# Design review: a minibinder for UPF0102 protein HMPREF0045_00209

The target was UPF0102 protein HMPREF0045_00209 from Actinomyces.

Target sequence: MAAKQSPQDLGKRGEAIASRYLADQGWIELEHNWRPHAQGLRGEIDLVAIEPRGAASASLVFVEVKTRSSTRYGWPAEAVTHAKLHQLRLLVAAWFREHPGSWPPPRVDVISLLIGDVAQLRHHRAVEQ

Starting binder sequence: SLKELLAAFSDEYSPVFIRVFDVLIKKVEDYNADGGPNSRRREYYLSVLREFAEALQEYARRNGGVSPEIREVVRRIQAVLEQ

Backbone model:
Amino acid sequence: MAAKQSPQDLGKRGEAIASRYLADQGWIELEHNWRPHAQGLRGEIDLVAIEPRGAASASLVFVEVKTRSSTRYGWPAEAVTHAKLHQLRLLVAAWFREHPGSWPPPRVDVISLLIGDVAQLRHHRAVEQ
Amino acid sequence: SLKELLAAFSDEYSPVFIRVFDVLIKKVEDYNADGGPNSRRREYYLSVLREFAEALQEYARRNGGVSPEIREVVRRIQAVLEQ
């Protein structure tokens, strides 16, 4: 008997789908499940990527991936909570401390996935603005 | 795709691409140093670097060369690919 898909397995599948989606859009993935080396800061950034934006510009995008199973739930909440945004800001600051130099303006995106027989994806750009 | 990204390459893009490829090179070096398995992510980073090196070589041929900074990036990419 096949085991039921755990929340961890569902999340990993969602992140893999999000990574492929972004690659298909021409984005370059820099990080997957990135955790800072500094002590005392909890959590991780799901994806960090470069979005090309024409001849003279790019965006550095920090991506939160939210996944739900369509067999039991509707869409994940599209908004990111204030607490999660605060955590993301701390993680983003830590990322820049570990990657000195010039970078394009940062942006936070959310990718929401509803996974069942087929995966459905919504990409919410610039949710922190 | 990556091909579309690299088609937009120009000297104006070079500082951003240098930062990007610094990160990707360091990712491969970290995987190599840890003695880790030949992971899908390591192969992804190598594939991006290979395509970038090929695109830079084509750009150099069409334009009579690239800046010294870009040449150094190509050298570093080639060193990583030889591992």

All structures and outcomes here are model predictions, and experiments might show something different.

## Round 1

The starting design, as the first reference, received V to L at position 20 and Y to T at position 44. Binder V20 had rested against target I50, while binder Y44 lay on target E29 and hydrogen-bonded to its backbone.

The pair was predicted to be severely damaging and was discarded. The binder could no longer be placed reliably on the target, leaving no contacts to show which edit was responsible.

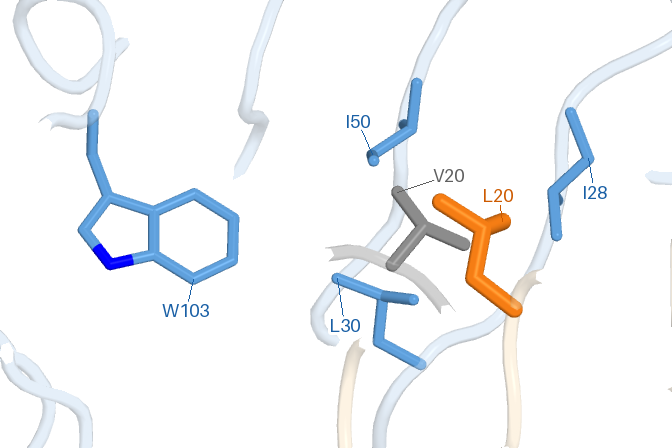
V to L at position 20 near target I28, L30, I50 and W103, with the old side chain gray, the new one orange and target residues blue. These views use one predicted model apiece and draw its polar contacts as dashes; only those that persist from model to model count as bonds in the text.

## Round 2

The edit was E to D at position 4, a first-helix site with no lasting target contact. Predicted affinity was essentially unchanged, and the reference stood. The shorter acid also stayed clear of the target, although binder L24 gained contact with target I28.

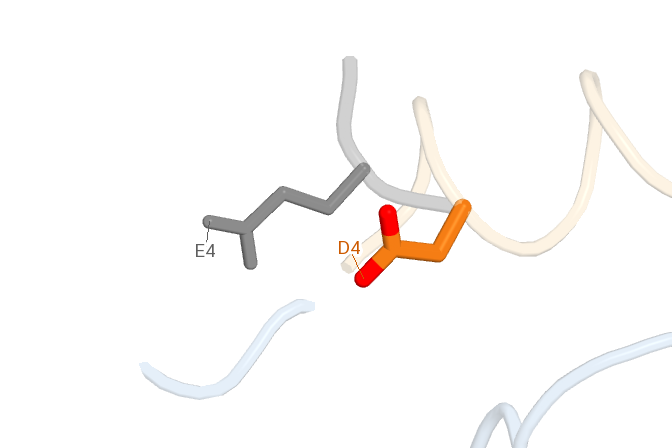
E to D at position 4, with no target residue close enough to draw.

## Round 3

In the second helix, V to Y at position 23 replaced a side chain touching target L30 and W103. The edit was predicted to be helpful and entered the reference.

Tyrosine kept those partners, reached target H99 and E31, and hydrogen-bonded to E31. Binder Y45 gained a hydrogen bond to the target L30 backbone, while binder L24 loosened from L30. A ring with a polar tip probably suited this patch, where hydrophobic surface adjoins an acid.

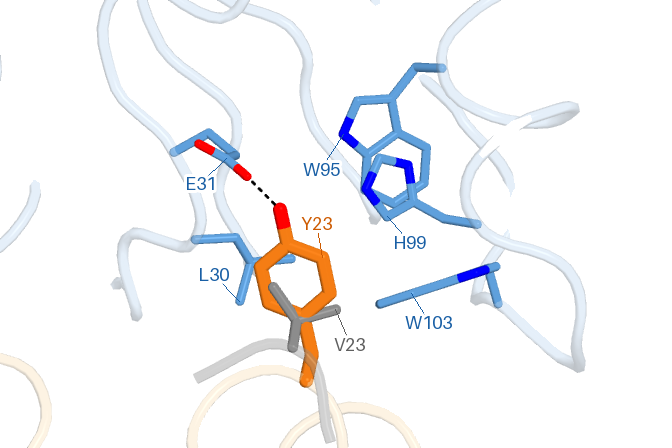
V to Y at position 23 among target L30, E31, W95, H99 and W103.

## Round 4

This round combined V to L at position 20 with V to I at position 48, in the third helix. The valines had contacted target I50 and grazed target I28, respectively.

Predicted affinity decreased, and neither edit was kept. Binder L20 only brushed target L30 and I50, and binder I48 still grazed target I28. Leucine, which branches farther from the backbone than valine, may have fitted poorly against I50, though its effect was not isolated.

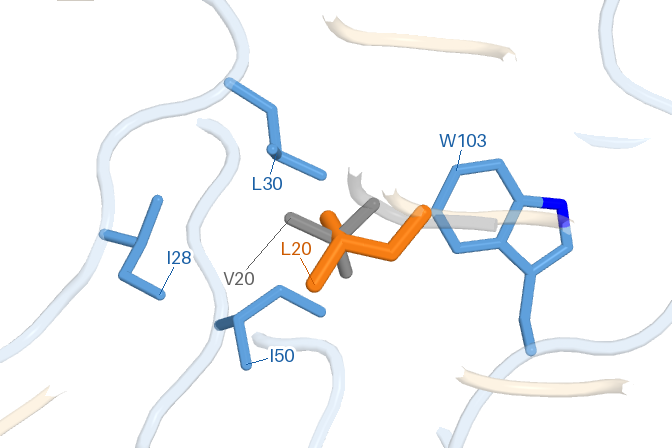
V to L at position 20 beside target I28, L30, I50 and W103.

## Round 5

The second helix took V to I at position 20, L to I at position 24 and K to L at position 27. Binder V20 had touched target I50, binder L24 had skimmed target I28 through L30, and binder K27 had formed a salt bridge with target E31.

Predicted affinity decreased sharply, so the reference stayed. The binder shifted, placing its I20 against target I50, W103 and P104, its I24 against target I28, and its L27 against target L30. Binder Y13 lost contacts with target A55 and A56. Losing the salt bridge was a plausible cause, but the other edits could have contributed.

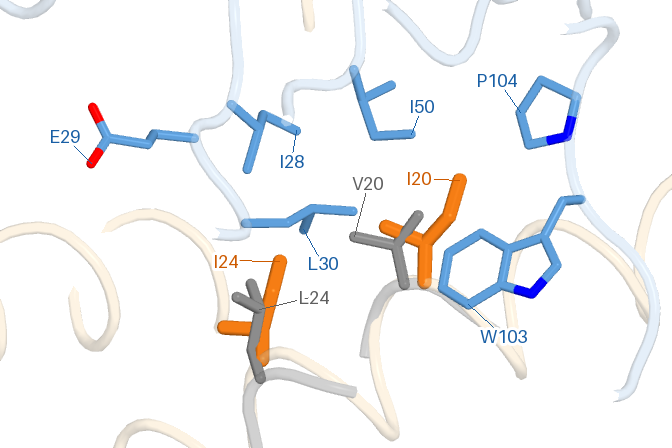
V to I at position 20 and L to I at position 24, with target I28, E29, L30, I50, W103 and P104.

## Round 6

The edits were L to E at position 5 and R to E at position 41. Binder L5 had leaned on target P52. Binder R41, in the third helix, had made a salt bridge with target E29 and both touched and hydrogen-bonded to target H32.

The combination was predicted to be harmful and was dropped. The glutamates preserved the P52 and H32 contacts, but the salt bridge vanished, and binder Y13 left target A55 and A56. An acid facing target E29 was probably unfavorable, and charging position 5 may have added a cost.

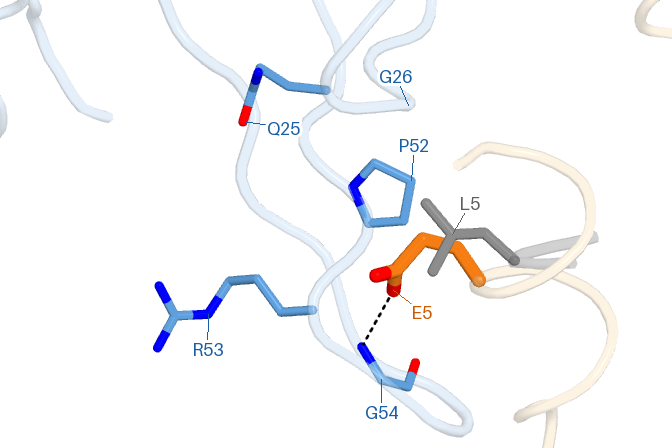
L to E at position 5 near target Q25, G26, P52, R53 and G54.

## Round 7

Y to L at position 23 replaced the ring that contacted target L30, E31, H99 and W103 and hydrogen-bonded to E31. Predicted affinity decreased, and tyrosine was retained.

Leucine reached only target L30 and W103, as valine had. A new hydrogen bond from binder R19 to the target S102 backbone did not compensate, suggesting that position 23 benefited from a ring, a polar group or both.

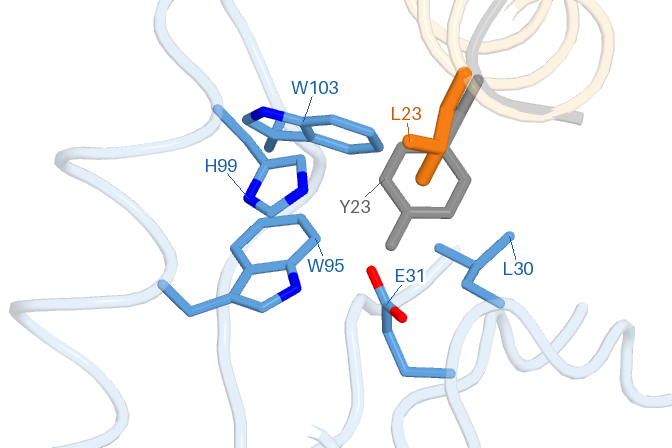
Y to L at position 23 among target L30, E31, W95, H99 and W103.

## Round 8

L to I at position 5 came with L to Q at position 24. The former leucine had touched target P52, and the latter had skimmed target I28 through L30. Together the edits were predicted to be damaging, and both were set aside.

Binder I5 kept target P52, while binder Q24 met target I28 and hydrogen-bonded to the target E29 backbone. Other contacts formed too, but binder Y45 lost its bond to target L30. That loss, or the cost of stripping water from an amide, may have outweighed the gains.

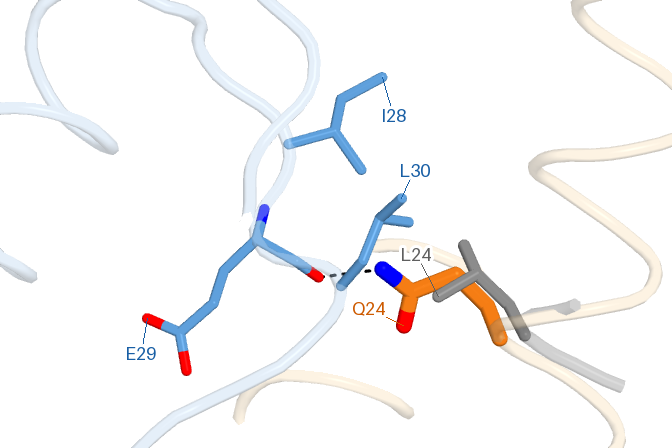
L to Q at position 24 beside target I28, E29 and L30.

## Round 9

The edits were L to E at position 2 and R to Q at position 19. Binder L2 had contacted target I28, while binder R19 lay against target W103 and hydrogen-bonded to the target P100 backbone.

The pair was predicted to be tolerated but did not replace the reference. Binder E2 let go of the target. Binder Q19 lay along target G101 through W103 and bonded to the S102 backbone. Either both sites were permissive, or a gain offset a loss.

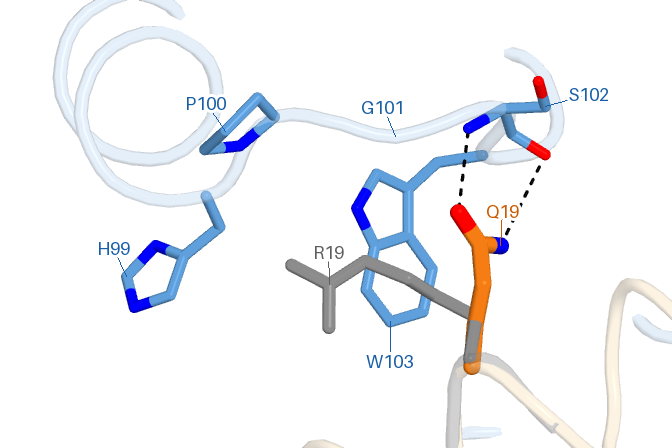
R to Q at position 19 along target H99, P100, G101, S102 and W103.

## Round 10

Y to L at position 44 altered the third-helix residue that covered target E29 and hydrogen-bonded to its backbone. This was predicted to be harmful, so tyrosine stayed.

Leucine still touched E29 but could not supply the hydrogen bond. That bond probably mattered, since added contacts from binder L24 and R41 did not make up the difference.

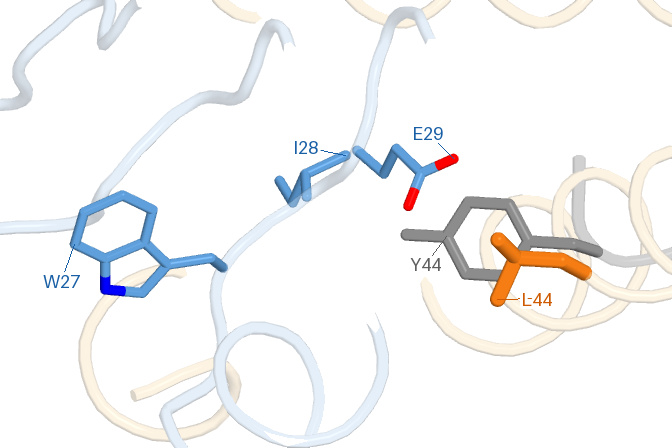
Y to L at position 44 near target W27, I28 and E29.

## Round 11

E to D at position 4 returned alongside V to P at position 16. Binder E4 had lacked a regular partner, and binder V16, near the start of the second helix, had touched target P104. Predicted affinity increased, and this design became the reference.

Binder P16 nestled against target S102, W103 and P104, while binder D4 only brushed target P52 and G54. Binder V20 also reached target W103 and P104, although binder Y13 lost target A55 and A56. Because the position 4 edit had been neutral alone in round 2, proline was the likelier contributor. Its rigid ring is often well accommodated in a helix's first turn.

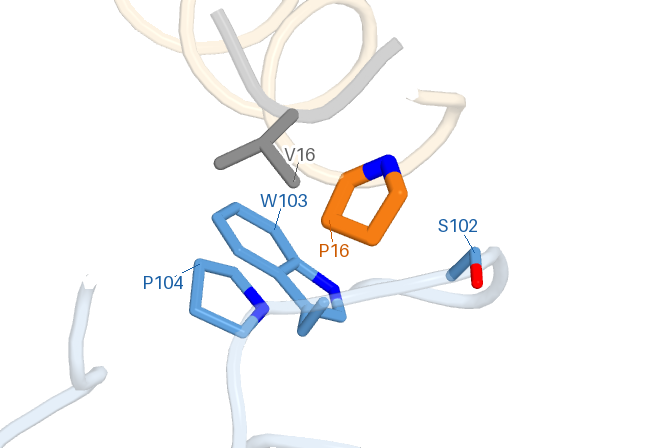
V to P at position 16 beside target S102, W103 and P104.

## Round 12

V to F at position 20 was paired with Y to H at position 31. Binder V20 had sat against target I50, W103 and P104, whereas binder Y31 had no persistent contact.

Predicted affinity decreased steeply, and the pair was rejected. Binder H31 remained unengaged. Binder F20 kept target I50 but traded W103 and P104 for target I28 and L30, and binder Y23 lost target W95. The phenyl ring was probably too bulky, though an effect of position 31 on the fold could not be excluded.

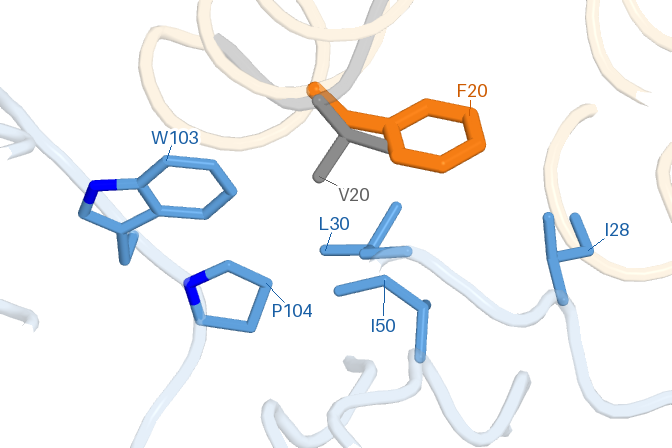
V to F at position 20 among target I28, L30, I50, W103 and P104.

## Round 13

The edits were D to K at position 4 and Y to N at position 13. Binder D4 had grazed target P52 and G54, and binder Y13, in a loop, by now had no firm contact. They were predicted to be advantageous, and both were carried forward.

Binder K4 merely skimmed target G54 through A56, and binder N13 brushed A56. Elsewhere, binder L5 formed a backbone-to-backbone hydrogen bond with target A56, binder F17 met A56, and binder V48 met target I28, while some other contacts lapsed. The benefit may have come from this resettling, with neither edit separately creditable.

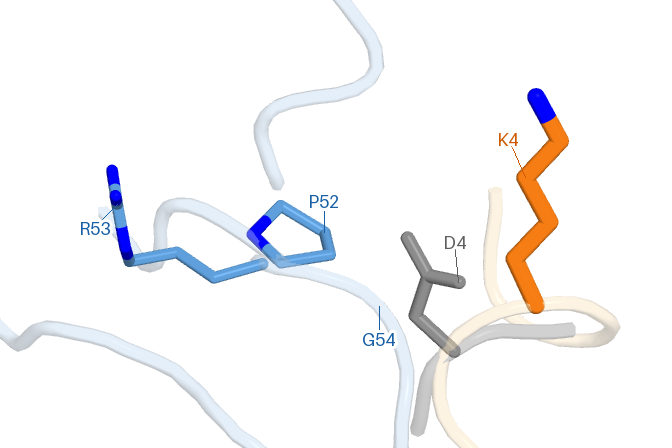
D to K at position 4 near target P52, R53 and G54.

## Round 14

V to I at position 20 was made alone, at the site facing target I50, W103 and P104. It was predicted to be harmless, and the reference kept valine.

Isoleucine held the same partners, perhaps because it shares valine's branching at the beta carbon. This made it a less likely culprit in round 5, although the surrounding design had since changed.

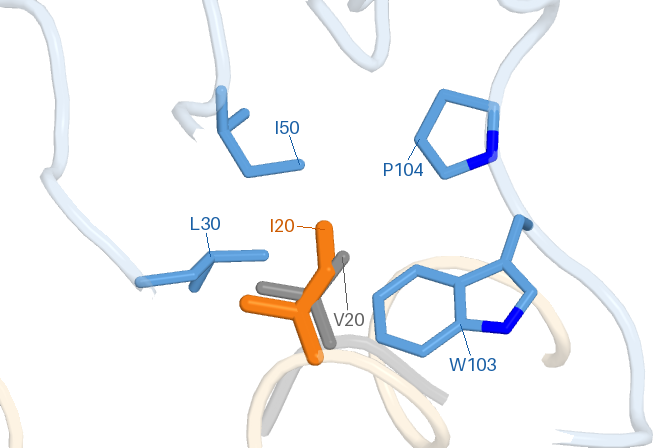
V to I at position 20 among target L30, I50, W103 and P104.

## Round 15

This round brought L to V at position 2, Y to H at position 23 and L to V at position 24. The leucines had touched target I28 and L30, respectively. Binder Y23 had spanned target L30, E31, W95, H99 and W103, hydrogen-bonding to E31.

Predicted affinity increased, making this the new reference. Binder H23 retained target L30, E31 and W103, kept the E31 bond and added one to the L30 backbone. Both valines made only glancing contact. Binder S1 gained a backbone hydrogen bond with target G26 and binder K4 settled on target P52 and G54, while binder L5 and F17 released target A56. Histidine's compact polar ring may have suited the target strand, but no edit was isolated.

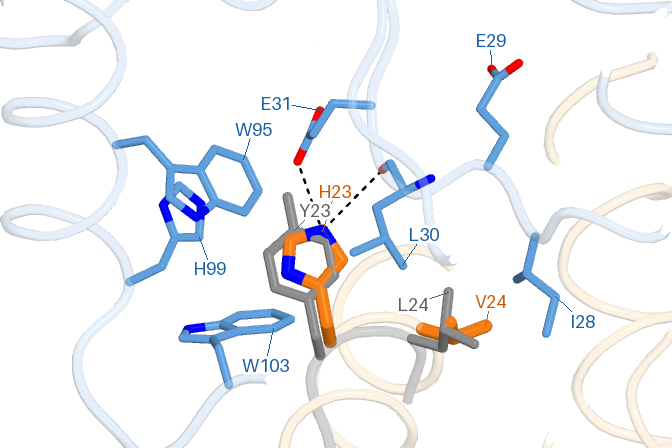
Y to H at position 23 and L to V at position 24, with target I28 through E31, W95, H99 and W103.

## Round 16

The first helix received K to D at position 4 and A to S at position 7. Binder K4 had lain along target P52 through G54, and binder A7 against G54.

Predicted affinity held about level, leaving the reference in place. Binder D4 kept only target P52, and binder S7 grazed target G54 and A55. Tolerance of the reversal suggested that charge at position 4 mattered little.

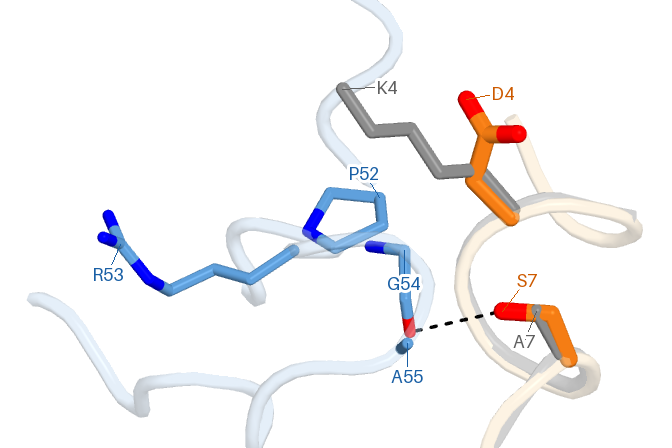
K to D at position 4 and A to S at position 7, near target P52, R53, G54 and A55.

## Round 17

V to A at position 28 and E to D at position 29 changed second-helix residues with no sustained target contact. They were predicted to be tolerated together but were not adopted. Neither new side chain engaged the target, and binder V48 lost target I28 at no evident cost.

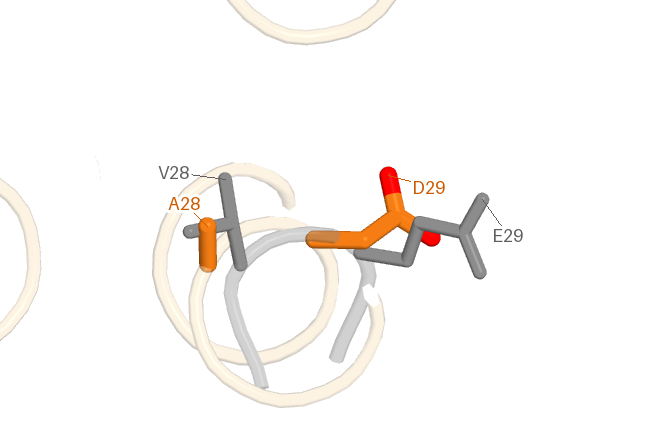
V to A at position 28 and E to D at position 29, with no target residue near enough to draw.

## Round 18

K to R at position 26 changed another second-helix residue without a regular target partner. The edit was predicted to be harmless, and the reference kept lysine. Arginine preserved the charge and likewise stayed off the target, which probably explained the result.

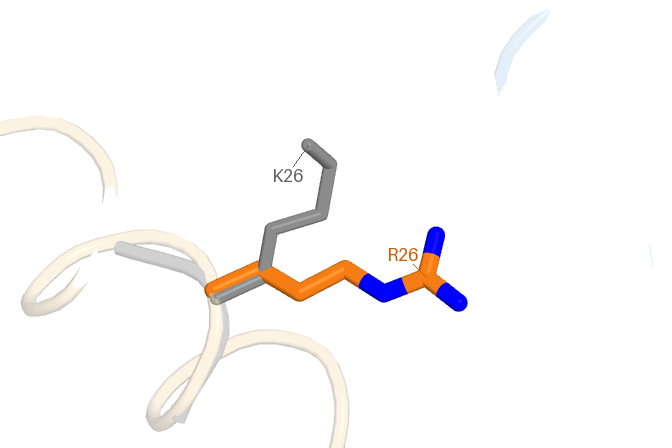
K to R at position 26, with no target residue within drawing distance.

## The best design and what the target favors

The round 15 design was the best overall, with predicted affinity far above the start and a confidently modelled interface. It carried V2, K4, N13, P16, H23 and V24 in place of the starting residues.

Final binder sequence: SVKKLLAAFSDENSPPFIRVFDHVIKKVEDYNADGGPNSRRREYYLSVLREFAEALQEYARRNGGVSPEIREVVRRIQAVLEQ

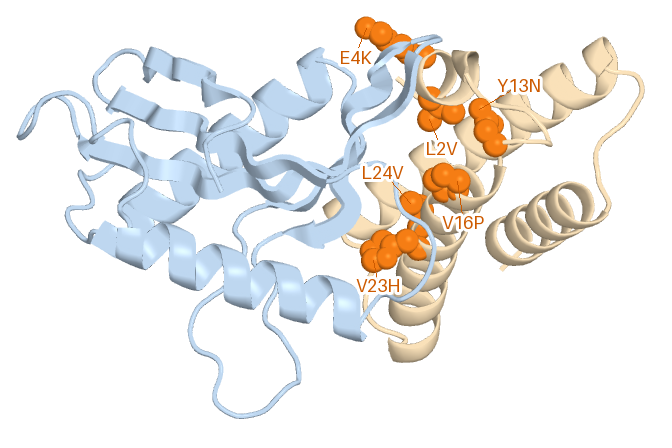
The whole final complex, with the target pale blue, the binder pale orange and side chains that differ from the start as orange spheres.

The predictions favored a binder whose second helix fitted closely over target L30, I50, W103 and P104. That meant proline at position 16, a beta-branched valine or isoleucine at 20, and a polar ring at 23, histidine or tyrosine, able to hydrogen-bond to target E31.

Along the target strand, they favored binder K27 opposite target E31 and binder R41 opposite target E29, although neither positive charge was tested alone. Tyrosine was preferred to leucine at position 44, where it bonded to the target backbone, as did the unedited binder Y45. Binder L5 supplied hydrophobic contact with target I28 and P52, while binder positions 2, 4, 7, 19, 26, 28 and 29 appeared more permissive.

The predictions argued against aliphatic side chains at binder positions 23 and 44. On the less certain evidence of combined edits, they also disfavored leucine or phenylalanine at 20, glutamine at 24, replacement of leucine at 5, and removal of either salt bridge.